Design review: a minibinder against a C2H2-type domain-containing protein

The starting design is a 64-residue minibinder with three helices, and modelling finds no reliable way for it to sit on its target, a C2H2-type domain-containing protein. All structures and binding effects here are computed, not measured in a laboratory.

Target sequence: MSQSDIKKYQNKGIFFHLSKKEYERYKSLPPEQKKLIRAVIKALIYNPDLLSEADYLFKLMQSKTVSPYVCPLCLTPFSSSVSLKQHIRYTEHSKVCPVCGKEFRNTDSTLDHVCKKHNICVS

Starting design: MSEKLERLARFASLAASRYPEEFGGIETATKMFKALLKELGVSDEEIEENAKRFKELYEFFKSQ

The two are predicted to dock like this:
Amino acid sequence: MSQSDIKKYQNKGIFFHLSKKEYERYKSLPPEQKKLIRAVIKALIYNPDLLSEADYLFKLMQSKTVSPYVCPLCLTPFSSSVSLKQHIRYTEHSKVCPVCGKEFRNTDSTLDHVCKKHNICVS
Amino acid sequence: MSEKLERLARFASLAASRYPEEFGGIETATKMFKALLKELGVSDEEIEENAKRFKELYEFFKSQ
Repeated sequence: MSQSDIKKYQNKGIFFHLSKKEYERYKSLPPEQKKLIRAVIKALIYNPDLLSEADYLFKLMQSKTVSPYVCPLCLTPFSSSVSLKQHIRYTEHSKVCPVCGKEFRNTDSTLDHVCKKHNICVS
Repeated sequence: MSEKLERLARFASLAASRYPEEFGGIETATKMFKALLKELGVSDEEIEENAKRFKELYEFFKSQ
């Protein structure tokens, strides 16, 4: 054994300075709420875009109740695959990923990123 | 404040469904969410309604 198994179980910490008021409030929290705080911090470390992704996925779900043909960039539903493709072809979209906020050179590279990185593809 | 609770439920359910090692799975995460709502002063009746919605969103996000 060496190596990767040992590293899996080594814990590292980060430190935050708290005001006296914040420290006293934290100390008074039930253990369940202290666990929640730590879990949320770790979730955001893994995925700092978690809030915007939750909002995006919810809006996507709402649009898909109208039609399965939804533009991944503006979340507008369309009646057909043809009208969706025409919308993408003839409409200038933001060059910013609506899930993670990364900027791209053009609409096509933004769509490619959203499909490959976030698994939200034009059908 | 149902709109703020809705956004909180969406965030919490996505986080819990994506990181079950940190949140302990749906039942544990639901307990954490209910405890948070009680701390925020939400009534017991509304807590149960929001817990049900939390679980629905959890399963939705897990399937995505």

Each step mutates the running best, which at first is the starting design. Mutations always refer to the binder.

Step 1. R10Q+F11E changes neighbouring residues in helix 1, neither with assignable contacts in the unplaced starting design. Next to the running best, the variant is predicted to bind worse. It also lacks a reliable pose, so no contacts explain the decline.

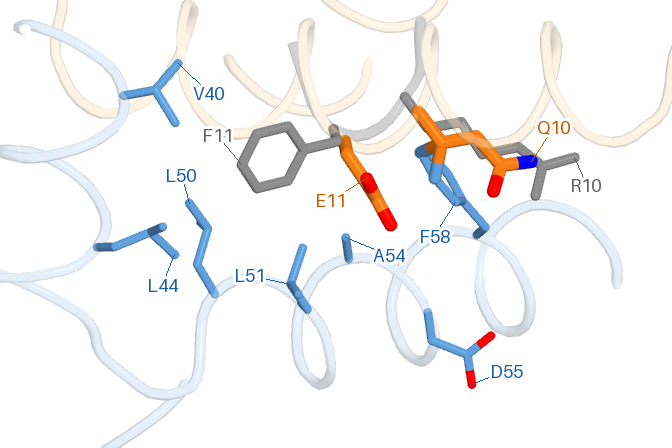
R10Q and F11E near target V40, L50, A54 and F58, with old side chains in gray, new ones in orange and target residues in blue. Here and below, any dashes link polar atoms that lie close in one sampled model; some don't hold up in repeat predictions, and the text doesn't count them.

Step 2. M32V+F60L puts smaller hydrophobic side chains in helices 2 and 3, where the old residues have no defined contacts. The computed effect on target engagement is about neutral. V32 lies against target L36 and L60 against target M61, but these contacts bring no clear gain, and the starting design stays.

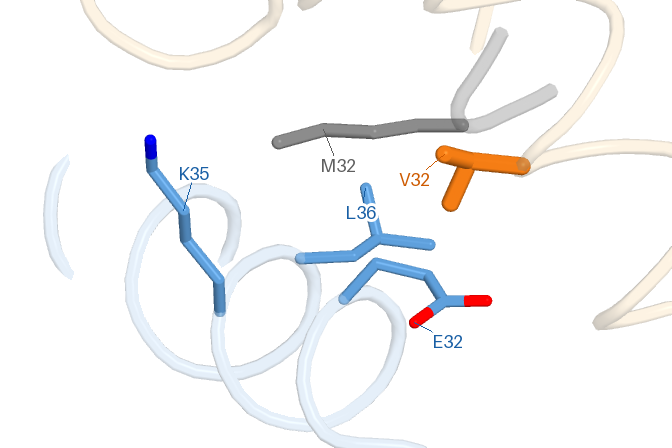
M32V with target E32, K35 and L36.

Step 3. F11N+Y19Q replaces aromatic residues in helix 1 and the following loop with amides; neither has a known partner at this point. Predicted affinity declines from the running best. The variant has no dependable placement, so loss of hydrophobic surface is only a possible cause.

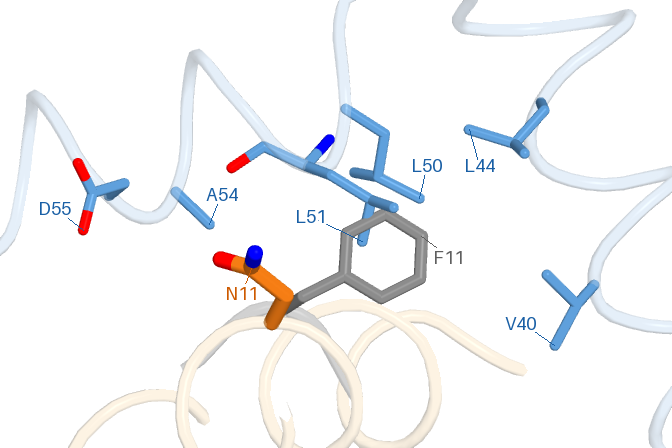
F11N with target V40, L50, L51 and A54.

Step 4. R10K+M32F keeps a positive charge in helix 1 and adds a ring to helix 2, again at positions without established contacts. The model has this variant binding worse than the running best. Its pose remains uncertain and offers no explanation.

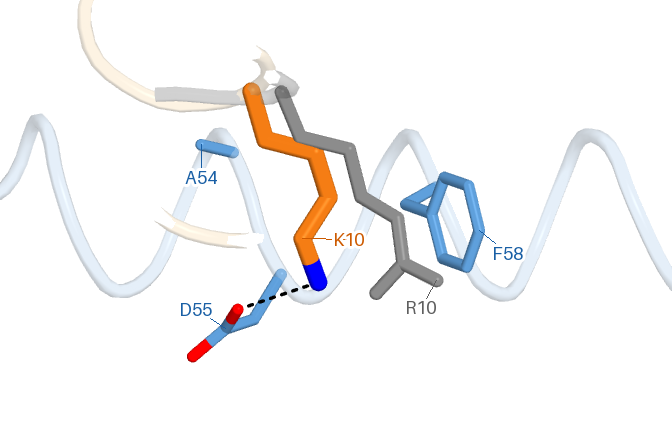
R10K with target A54, D55 and F58.

Step 5. R10V+S13A exchanges a charged and a polar residue in helix 1, both without defined contacts, for small nonpolar ones. Predicted engagement improves greatly, and this becomes the running best. The binder now has a credible pose, with V10 against target A54, F58 and M61, while A13 makes no lasting contact. Valine plausibly suits that hydrophobic patch better than arginine, and alanine may stabilize the helix, but their contributions cannot be separated.

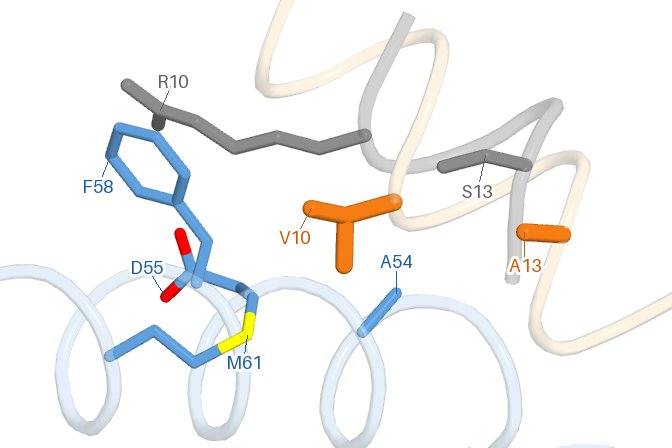
R10V and S13A with target A54, D55, F58 and M61.

Step 6. V10Q+F11Y alters binder V10, which touches target A54, F58 and M61, and binder F11, which nestles among target V40, L50, L51 and A54. Computed affinity falls far below the running best. The pose is no longer reliable. Both mutations bring polar groups to nonpolar surfaces, where shedding water would probably cost more than it returns.

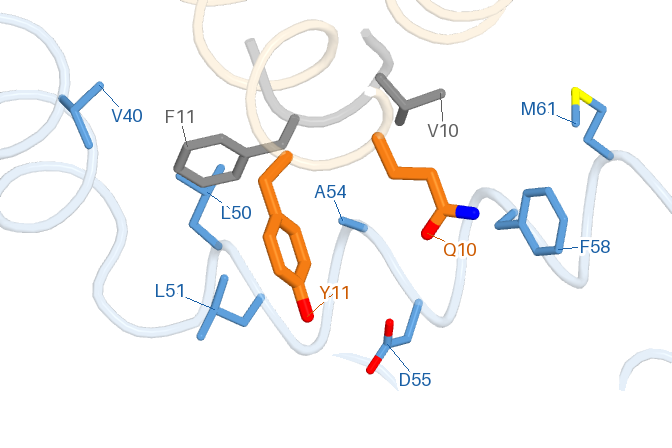
V10Q and F11Y with target V40, L50, L51, A54, F58 and M61.

Step 7. Y19L+T28E changes the loop tyrosine that rests on target A43 and Y46, and a helix 2 threonine with no steady partner. Against the running best, predicted binding is much worse. L19 keeps those neighbours and adds target K42, and E28 forms a salt bridge with target K35. Other contacts appear, including binder P20 on target Y46, but binder F11 leaves target V40, and binder E22 loses target A39 and its salt bridge to target K42. The rearrangement seems to cost more than the new contacts supply.

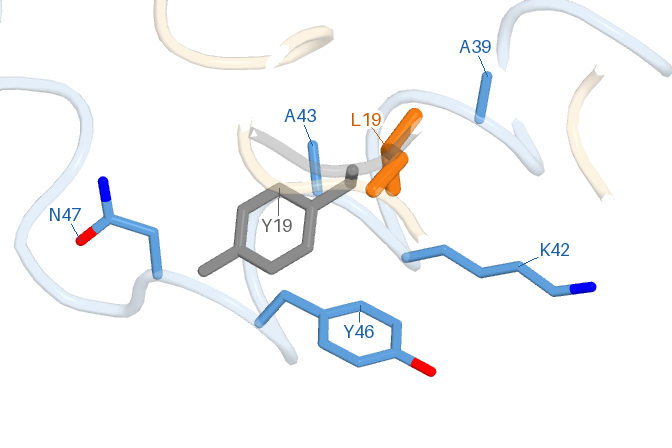
Y19L with target K42, A43 and Y46.

Step 8. V10Y+F60Y replaces the valine lying on target A54, F58 and M61, and a helix 3 phenylalanine that makes no consistent contact. Modelled engagement is comparable to the running best, which is retained. Y10 covers target L57, F58 and M61, and Y60 takes up target M61 as binder L57 lets go of it. Position 10 apparently has room for a ring, which can still offer this patch a nonpolar face.

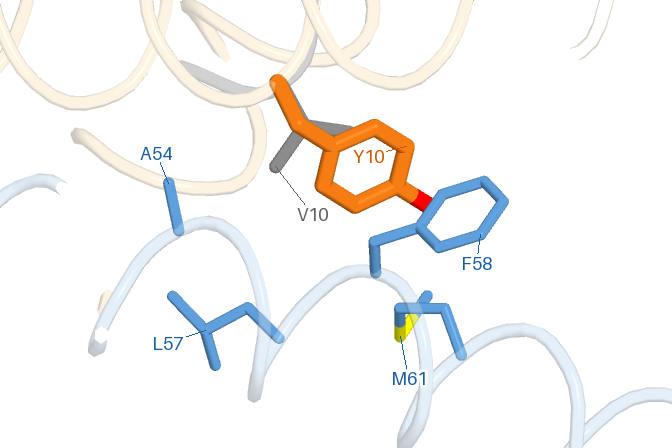
V10Y with target A54, L57, F58 and M61.

Step 9. E3Y+R7V changes two helix 1 residues that lean on target F58, with R7 also forming a salt bridge to target D55. Predicted affinity drops sharply from the running best. No trustworthy pose remains. Losing the salt bridge is a plausible cause, though E3Y may contribute.

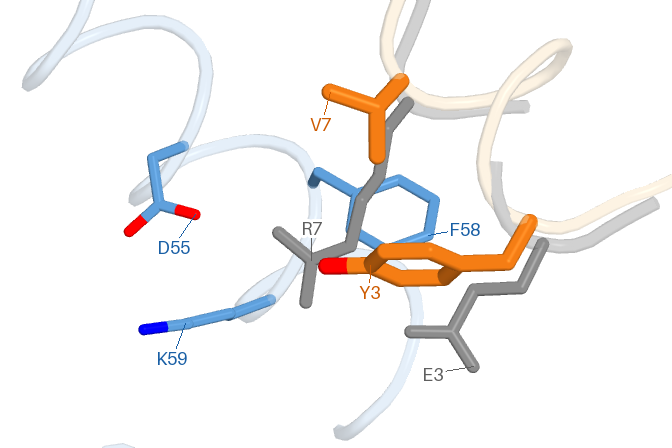
E3Y and R7V with target D55, F58 and K59.

Step 10. L14R+E22I mutates the helix 1 leucine touching target L50, E53, A54 and L57, and the loop glutamate that lies along target A39, K42 and Y46 and pairs with the K42 charge. The variant is expected to bind far worse than the running best. The model cannot place it reliably. A charge enters a largely hydrophobic site while a salt bridge is removed, and either could be responsible.

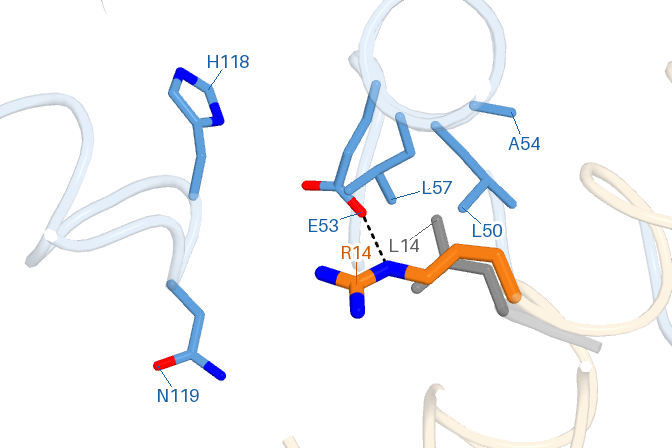
L14R with target L50, E53, A54 and L57.

Step 11. E22D+E39F shortens that same loop glutamate and replaces binder E39 in helix 2, which forms a salt bridge with target R25 and touches target Q33. Computed engagement is greatly reduced. D22 keeps the salt bridge to target K42 but no longer reaches target A39 or Y46, F39 finds no steady partner, and binder M32 comes off target L36. The loss may reflect reach at position 22, charge at position 39, or both.

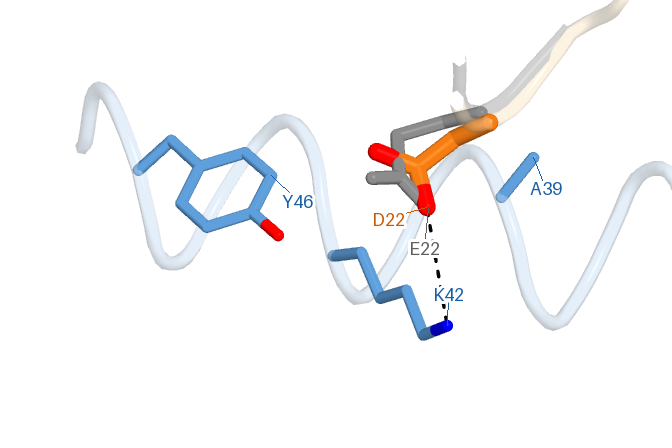
E22D with target A39, K42 and Y46.

Step 12. A15L+D44E enlarges a helix 1 alanine that just grazes target L50, and a helix 3 aspartate with no regular target contact. Predicted affinity shows a large decline. The binder loses its defined placement. Crowding by leucine beside target L50 is a reasonable guess, but D44E is not tested separately.

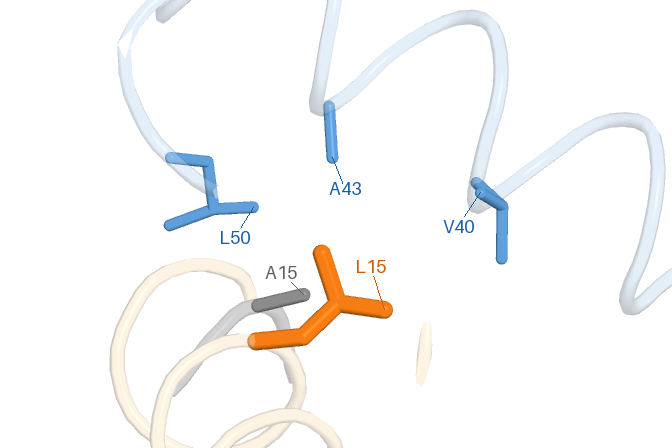
A15L with target V40, A43 and L50.

Step 13. F11Y+R18K adds a hydroxyl to the ring among target V40, L50, L51 and A54, and swaps the helix 1 arginine that pairs with target E53. Beside the running best, modelled binding is far weaker. The pose becomes uncertain, as in step 6. F11Y is common to both steps, which suggests that this hydrophobic site accommodates a hydroxyl poorly, although each has a second mutation that could matter.

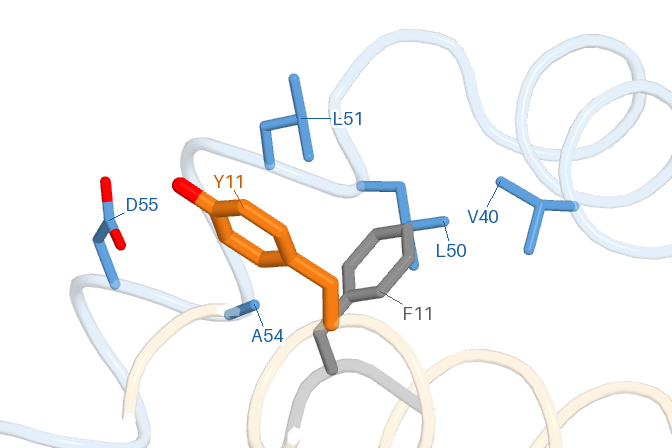
F11Y with target V40, L50, L51 and A54.

Step 14. R7L+F23I replaces the arginine that contacts target D55 and F58, and the loop phenylalanine covering target L36, A39 and V40. The predicted effect on engagement is a steep reduction. There is no dependable pose. As in step 9, a nonpolar residue at position 7 cannot pair with target D55, and isoleucine may also cover less of the surface under F23.

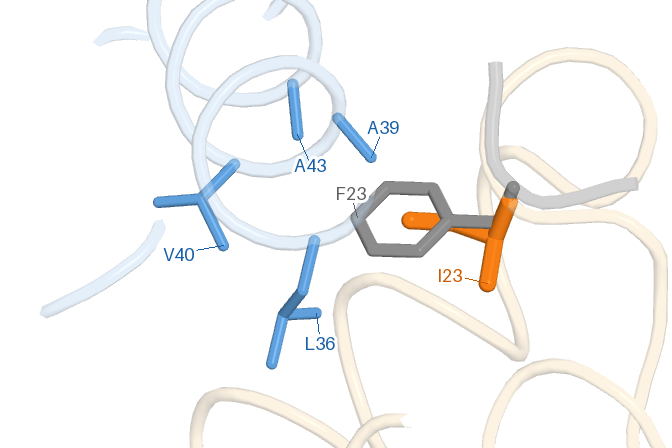
F23I with target L36, A39, V40 and A43.

Step 15. E6D+E39W shortens a helix 1 glutamate resting on target F58 and replaces the glutamate that engages target R25 and Q33. Computed affinity ends up far below the running best. D6 still touches target F58, whereas W39 only brushes target Q33 and has no salt bridge. Together with step 11, this suggests that a ring is a poor substitute for an acid opposite target R25.

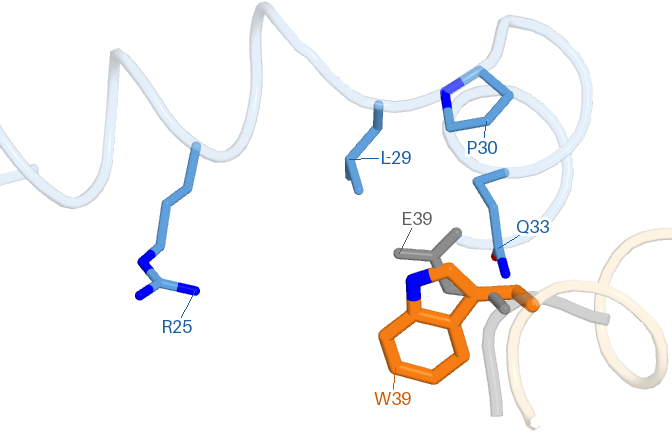
E39W with target R25, L29, P30 and Q33.

Step 16. K4E+A12I reverses a charge and enlarges an alanine in helix 1, neither of which has steady contact with the target. The variant is predicted to bind better and becomes the running best. I12 now reaches target L36, while E4 still has no partner. Added hydrophobic packing is the likeliest reason, though the charge change could help indirectly.

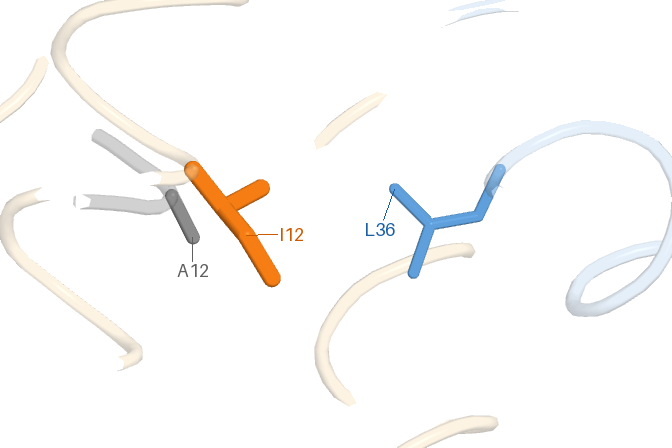
A12I with target L36.

Step 17. K55E+F60Y changes two helix 3 residues that make no sustained target contact. Modelled engagement is about the same, and the running best is kept. Neither new side chain engages the target, which probably explains the indifference, although binder E39 loses a contact with target L29.

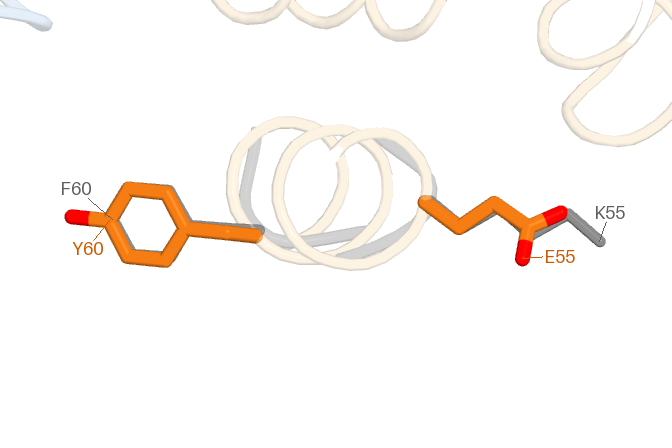
K55E and F60Y, with no target residue close enough to be drawn.

Step 18. Y19L+T28E applies the pair from step 7 to the current running best, where Y19 lies on target A43 and Y46 and T28 has no steady partner. Predicted affinity declines steeply. L19 again adds target K42, and E28 bridges to target K35 but also sits near the like charge of target E32. Binder R18, P20 and K31 gain contacts, while binder V10 loses target A54 and binder E22 loses packing against target A39 and K42. Repulsion and disturbed packing may both contribute, and neither mutation can be blamed alone.

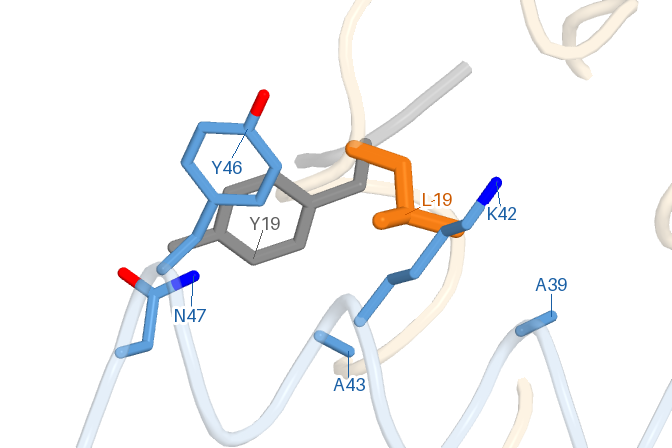
Y19L with target A39, K42, A43 and Y46.

The best design overall comes from step 16 and carries K4E+R10V+A12I+S13A. It is predicted to bind far better than the starting design, with a confidently modelled interface.

Final design: MSEELERLAVFIALAASRYPEEFGGIETATKMFKALLKELGVSDEEIEENAKRFKELYEFFKSQ

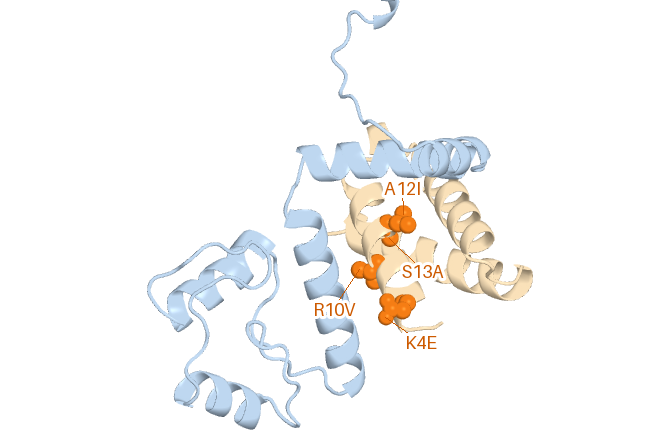
The final complex, with the target in pale blue, the binder in pale orange and side chains that differ from the start as orange spheres.

The predictions favor a hydrophobic face on binder helix 1, laid against the target's helices. Position 10 suits valine, or apparently tyrosine, over target F58 and M61. Binder F11 fills the site formed by target V40, L50, L51 and A54, and binder L14 lies beside it on target L50, A54 and L57. Binder I12 and F23 cover target L36, with binder M32 and L36 alongside, and binder Y19 rests on target A43 and Y46. Small alanine is the favored residue at binder positions 13 and 15.

Around that core, the models favor keeping complementary charges: binder R7 with target D55, binder R18 with target E53, binder E22 with target K42, and binder E39 with target R25. Binder positions 55 and 60 appear tolerant.

The predictions argue against polar groups at binder position 11, a charge at 14, extra bulk at 15, shortening E22, trading salt bridges for hydrophobic side chains, and combining Y19L with T28E. Because every mutation comes with a partner, these single-position preferences remain inferences.